# Side-chain replacements in a minibinder against a GYD family protein

The starting design was a helical minibinder of 63 residues, modelled against a bacterial GYD family protein. It had no well-defined seat on the target, so none of its contacts could be assigned reliably.

Target sequence: MFRYLTLIQFTDQGARNVDNSLQRASDFGKSVSDAGGKLVSQVWTVGQYDGCVVFETPDEATGSALLVKLAKDGNVRTQTMRCYDNEEFADILKVVS

Starting binder: SDAQDKALVKAGIVLLERGKSESNRDFAREALSIARESGFQETSEENRELFEKLEKLIEEAES

The two are predicted to dock like this:
């Protein structure tokens, strides 16, 4: 599974419709599960960002497709980072050494 | 735009290949509708092939 950390900011539209934010998060979690992934964590945040999700997918294309689906309605902007656990990063170090 | 339509069509394909849930079928139908209305399938051979692939996957998901 490929793990991603996604930082979320509401757009102007997303903020005006913040009452829908709980449903939008629930829908995203279901979309991740329907695509064979796992929603690891989801929180709303205070500060520069408005939320954060950690999720896993069976491949990178599925992760990208879920992010395209999330962004389509114009309620959020995202920044996504690929995450590596200790074993995954150890394997990366073997390739570059 | 063509780039946005291509991203939507590709996302629909990827999601339907992973699972045929109601949510994925709904997204894929919407992606196909947006692409059809914009004429995406007539902008290039590549885009026509993507459009037809999504259309076929939607048909298979509904059978």
């Amino acid at each position: 599974m490929f793990r991603y950390l996604t930082l979320i900011q509401f757009t102007d539209q997303g903020a005006r419709n913040v009452d829908n934010s709980l449903q939008r998060a629930s829908d995203f979690g279901k979309s991740v599960s329907d695509a064979g992934g796992k929603l690891v964590s989801q929180v709303w945040t205070v500060g520069q960002y408005d939320g954060c999700v950690v999720f896993e997918t069976p491949d990178e294309a599925t992760g990208s497709a879920l992010l395209v689906k999330l962004a389509k309605d114009g309620n959020v902007r995202t920044q996504t980072m690929r995450c590596y656990d200790n074993e995954e990063f150890a394997d990366i170090l073997k390739v570059v050494s | 735009s063509d780039a946005q339509d291509k991203a939507l069509v590709k996302a629909g394909i990827v999601l339907l290949e992973r699972g045929k849930s109601e949510s994925n079928r709904d997204f894929a139908r919407e992606a196909l509708s947006i692409a059809r209305e914009s004429g995406f399938q007539e902008t290039s051979e590549e885009n026509r092939e993507l459009f037809e692939k999504l259309e076929k996957l939607i048909e298979e998901a509904e059978s």

All structures and binding effects described here were computed rather than measured, and they may be mistaken. Each mutant was made from the best design so far, called the reference, and compared with it.

## F27→Q

Replacing F27 with glutamine in the binder's second helix was predicted to impair binding. An aromatic ring gave way to a polar amide, but neither design had a dependable placement, so the loss could not be traced to a contact.

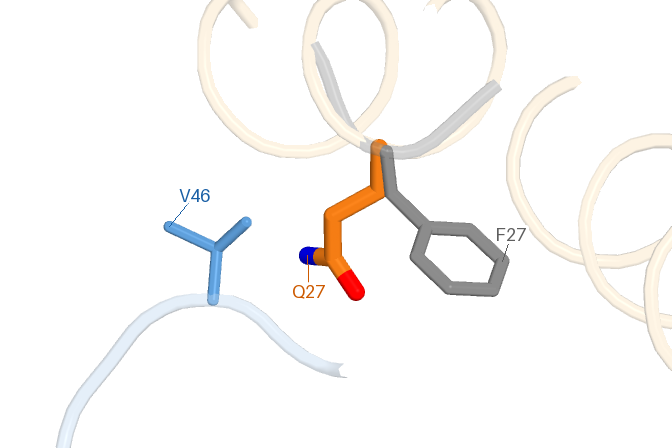
F27→Q with the old binder laid onto the new pose, showing the old side chain in gray, the new one in orange and target V46 in blue. In every panel, a dashed line is a polar contact in that particular model; the discussion ignores those that don't recur across predictions.

## F27→S

The calculation also disfavored F27→S, and the binder's position remained uncertain. Both polar replacements removed a large hydrophobic surface, which may have been useful in the starting design.

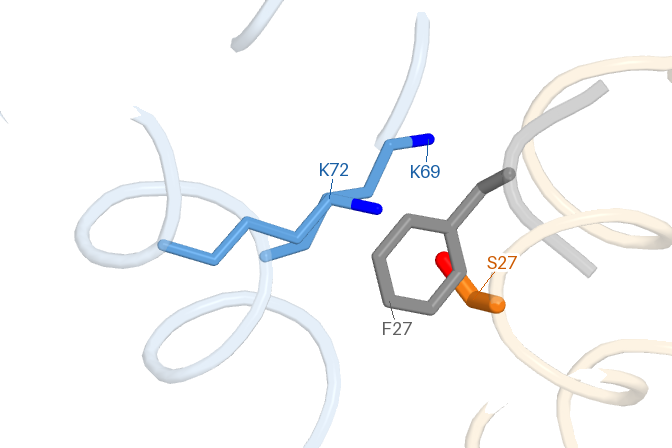
F27→S with target K69 and K72.

## A11→L

A11→L, in the first helix, was expected to reduce affinity. The added hydrophobic bulk did not settle the binder on the target, and the starting design remained the reference.

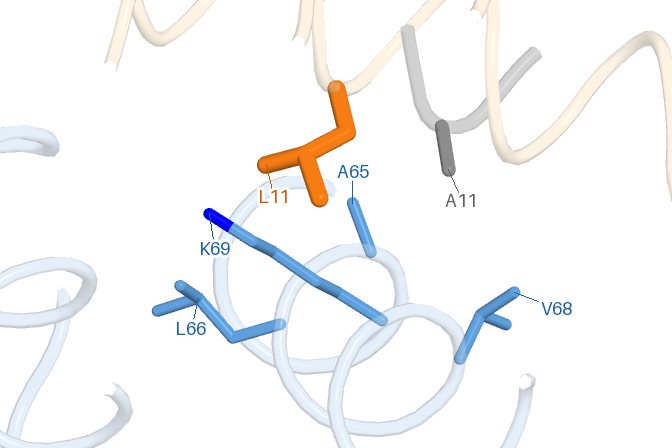
A11→L with target A65, L66, V68 and K69.

## G12→A

G12→A, also in the first helix, brought a predicted gain and became the reference. A12 made no persistent contact with the target, yet the binder now had a defined placement. Alanine favors a helix more than glycine does, so the replacement may have worked by steadying the helix.

In this arrangement, binder A11, V14 and L15 covered a largely nonpolar patch around target A65. Binder R18 reached the target loop containing P58 and D59, while the second helix faced target K69 and K72.

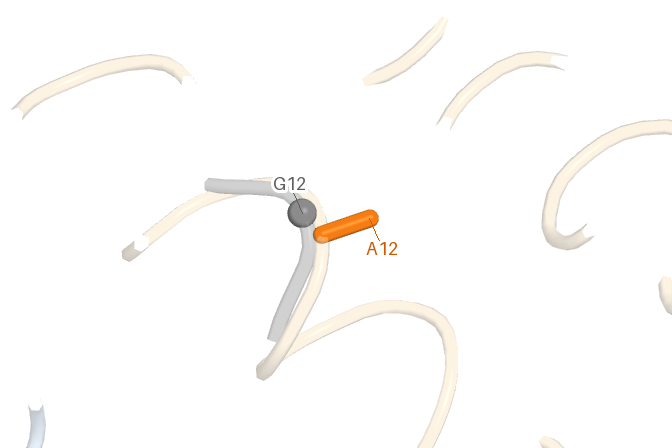
G12→A, with no target residue near enough to be drawn.

## R18→H, F27→D and E30→D

Together, R18→H, F27→D and E30→D left predicted binding about the same and were not kept. R18 had rested against target A35 and P58, with a salt bridge to D59 and a hydrogen bond to T62. H18 lost target P58 and D59, but retained the other contacts and added a hydrogen bond to the backbone of A35.

In the second helix, F27 had lain against target K69 and K72, and D27 formed salt bridges to both. D30 lost the packing and salt bridge that E30 had made with target K72, but also escaped the like charge of target D73. Binder N24 lost its hydrogen bond to target K69. The gains and losses appeared to cancel.

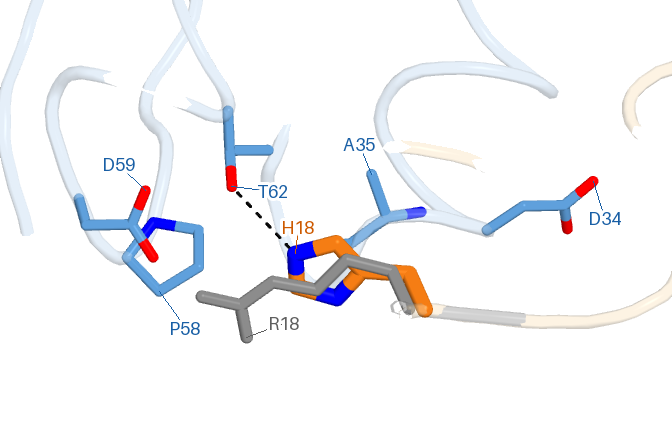
R18→H with target D34, A35, P58, D59 and T62.

## R18→N

R18→N was predicted to impair binding. The binder's placement, which had included contacts from R18 to target A35, P58, D59 and T62, became uncertain. Asparagine can form hydrogen bonds, but it is neutral and was probably too short to span this site.

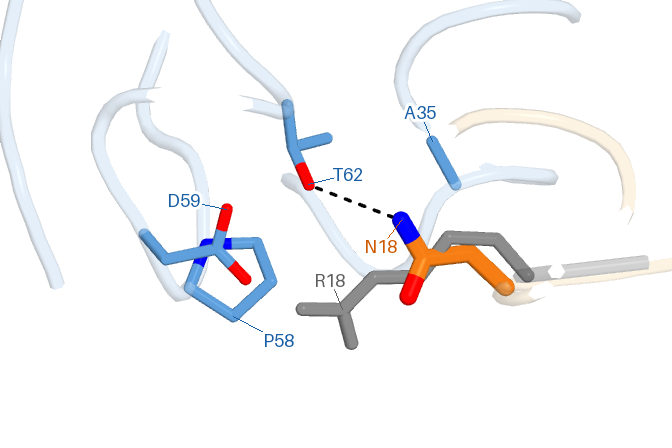
R18→N with target A35, P58, D59 and T62.

## S23→W

A large predicted loss followed S23→W in the second helix. The serine had formed a hydrogen bond with target K69, whereas the mutant could not be placed reliably. Tryptophan removed the hydroxyl and may also have crowded a position suited to a small polar group.

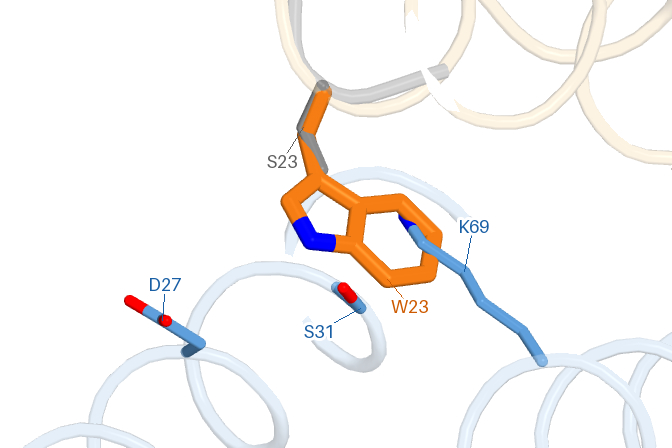
S23→W laid onto the reference pose, with target D27, S31 and K69.

## A11→T, R25→K and F27→I

The combination of A11→T, R25→K and F27→I was strongly disfavored by the calculation, and no clear binding arrangement remained. A11 had fitted against target A65 and V68, and F27 against K69 and K72, while R25 had no regular partner on the target. Threonine and isoleucine branch close to the backbone and could have disturbed either fit, although their effects were not separated.

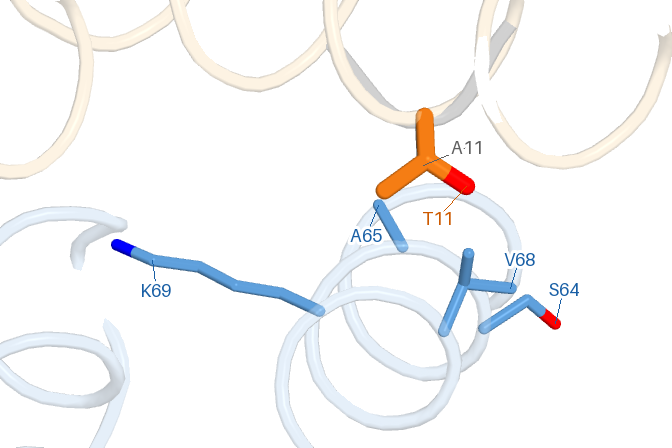
A11→T laid onto the reference pose, with target S64, A65, V68 and K69.

## L15→F

L15→F was expected to reduce affinity greatly. From the first helix, the leucine had nestled among target A65, L66 and K69, but with phenylalanine the binder had no settled position. Both side chains are hydrophobic, which suggested a problem of shape, with a broad, rigid ring fitting poorly in the space that leucine occupied.

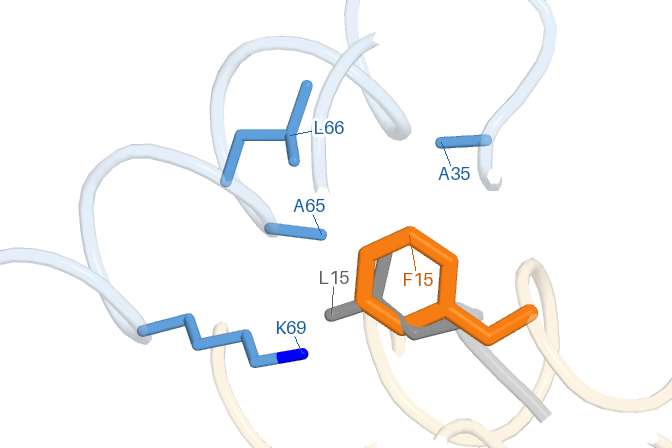
L15→F with target A35, A65, L66 and K69.

## V14→M

At the neighboring position, V14→M produced a large predicted loss. Valine had sat against target A61 and A65, and the mutant's contacts could not be established. Alanines offer a shallow surface that allows helices to approach closely, and compact valine probably matched it better than long, flexible methionine.

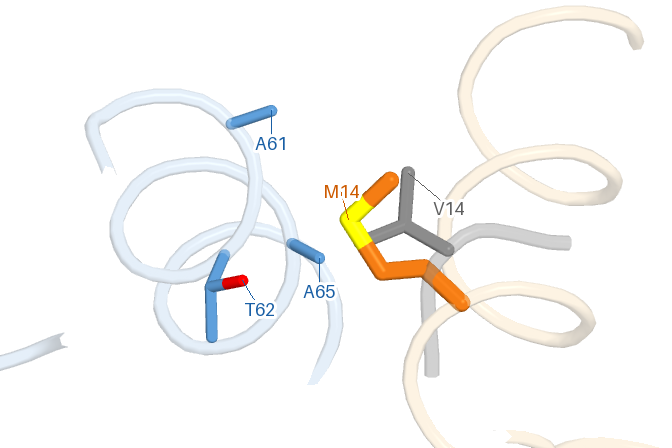
V14→M with target A61, T62 and A65.

## E30→V

The calculation strongly disfavored E30→V. Glutamate had lain along target K72 and paired with its charge, and with valine the interface became ill-defined. Any relief from the nearby negative charge of target D73 was evidently insufficient. The earlier mutant containing D30 had lost this salt bridge without a net penalty, but there binder D27 supplied another acidic partner for the lysine.

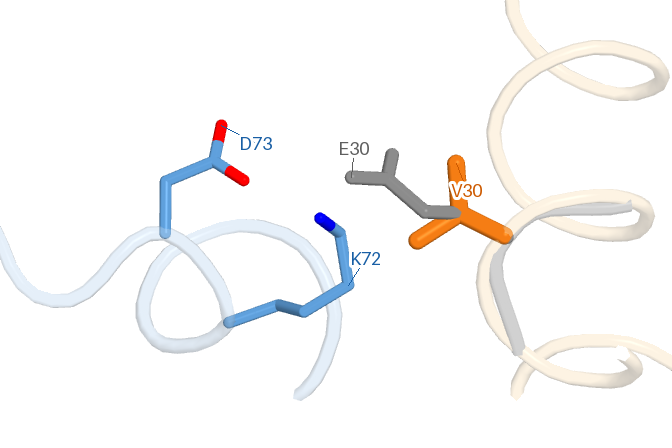
E30→V laid onto the reference pose, with target K72 and D73.

## N24→D, F27→S and E30→I

N24→D, F27→S and E30→I were jointly predicted to impair binding severely. N24 had made a hydrogen bond to target K69, F27 had covered K69 and K72, and E30 had formed a salt bridge with K72. The mutant lacked a dependable placement. A new acid at position 24 apparently could not make up for the missing ring and glutamate, though the share of each replacement was unknown.

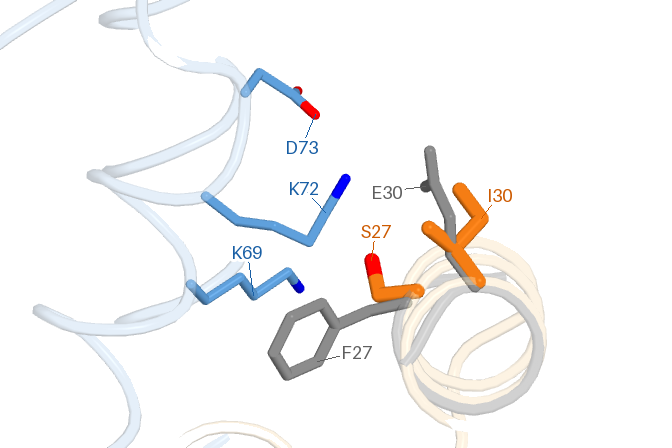
F27→S and E30→I laid onto the reference pose, with target K69, K72 and D73.

## R18→S

R18→S was expected to reduce affinity. As with asparagine, the binder's position became uncertain. Serine has neither the charge to form a salt bridge with target D59 nor much surface to offer A35 and P58, which supported the inference that small neutral residues served this site poorly.

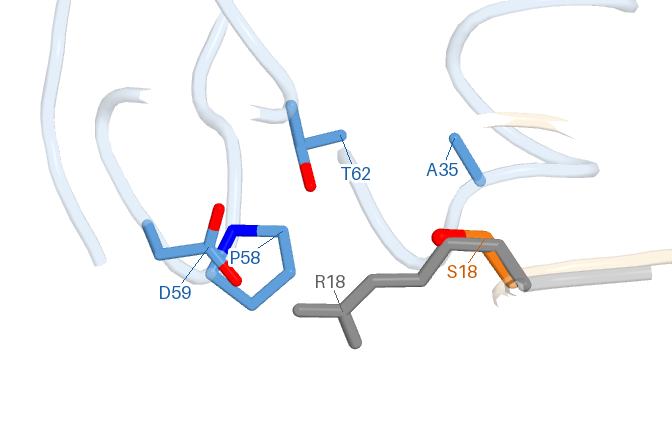
R18→S with target A35, P58, D59 and T62.

## V14→Y, R18→Y and E30→T

Combining V14→Y, R18→Y and E30→T gave a large predicted loss and left no reliable interface. The mutant put a bulky ring where valine had met target A61 and A65, and removed the charged partners of target D59 and K72. Single replacements at each of these binder positions had already been disfavored, so any of them could have contributed.

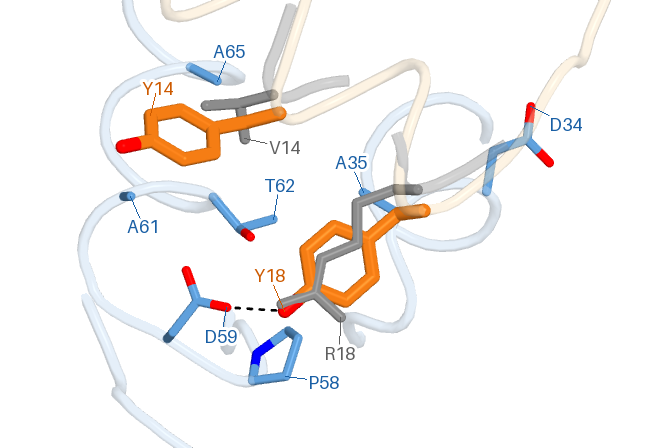
R18→Y and V14→Y with target D34, A35, P58, D59, A61, T62 and A65.

## A7→S, V14→R and L15→M

A7→S, V14→R and L15→M, all in the first helix, were expected to reduce affinity sharply. A7 had only grazed target V68, whereas V14 and L15 had lain directly against the patch around target A65. The mutant had no clear seat. A long, charged arginine over that nonpolar patch was a plausible cause, but it was not tested alone.

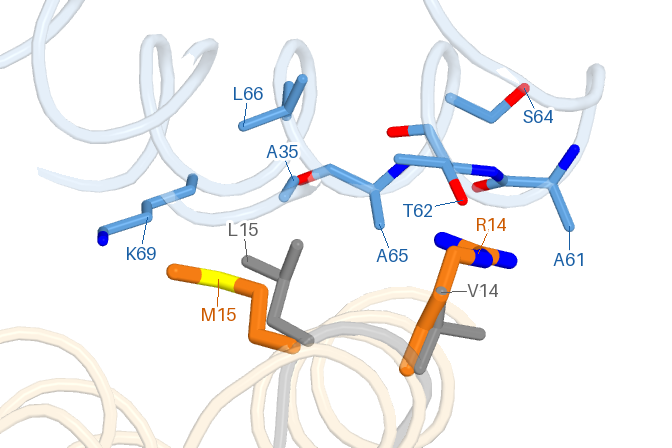
L15→M and V14→R laid onto the reference pose, with target A35, A61, T62, S64, A65, L66 and K69.

## G19→S

G19→S, in the loop between the first and second helices, was predicted to improve binding greatly. Glycine had made no lasting contact with the target, whereas serine rested against target D34. The small side chain thus extended the interface beside binder R18, and it may also have restrained the loop. This mutant, carrying both G12→A and G19→S, became the reference.

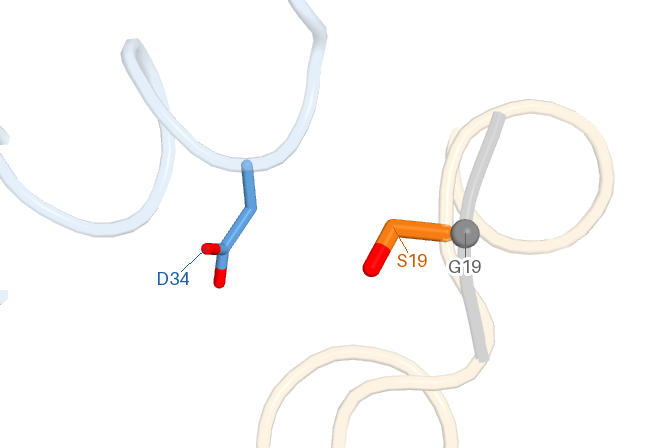
G19→S with target D34.

## Q4→R, E30→D and E37→D

The calculation favored Q4→R, E30→D and E37→D together, and all three were kept. In the first helix, R4 brushed target K72, where Q4 had made no consistent contact. Position 37, in the second helix, had no regular target partner before or after.

D30 preserved the packing and salt bridge with target K72 and no longer lay close to the like charge of target D73. The shorter acid may therefore have kept the attraction while shedding a repulsion. The gain could not be assigned to it alone, however, and D30 had not engaged the lysine when accompanied by H18 and D27 in the binder.

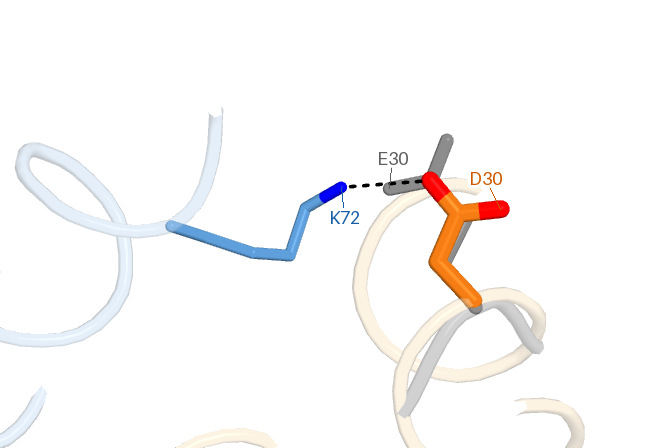
E30→D with target K72.

## The resulting design

The best design carried Q4→R, G12→A, G19→S, E30→D and E37→D. It was predicted to bind far better than the starting design, and its interface was modelled with confidence.

Final binder: SDARDKALVKAAIVLLERSKSESNRDFARDALSIARDSGFQETSEENRELFEKLEKLIEEAES

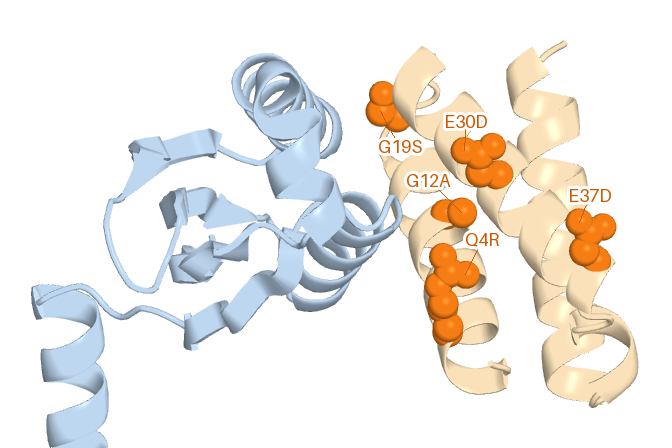
The whole final complex, with the target in pale blue, the binder in pale orange and side chains that differ from the start as orange spheres.

## What this target wants from a binder

The predictions favored compact aliphatic side chains against the target helix bearing A65, L66 and V68. Binder A7, A11, V14 and L15 provided this surface, with L8 alongside against target K72. Greater bulk at position 14 or 15 was strongly disfavored even when the side chain stayed hydrophobic.

Beside this patch, the calculation preferred a long, positively charged residue at binder position 18, where arginine spanned target A35, P58, D59 and T62. Histidine was tolerated in one combination, while asparagine and serine brought predicted losses. At position 19, serine against target D34 was much preferred to glycine.

Target K69 and K72 offered both hydrocarbon stems and charged tips. The favored binder met the lysines with hydrogen bonds from S23 and N24, an aromatic ring at position 27 and an acid at position 30, where aspartate stayed clear of target D73. An acid at position 27 was also tolerated in combination.

Overall, the predictions argued against enlarging the closely fitted side chains, placing a bulky ring at binder position 23 or leaving target K72 without an acidic partner. They favored small residues in place of the binder's glycines at positions 12 and 19, even where, as with A12, the new side chain had no lasting contact with the target.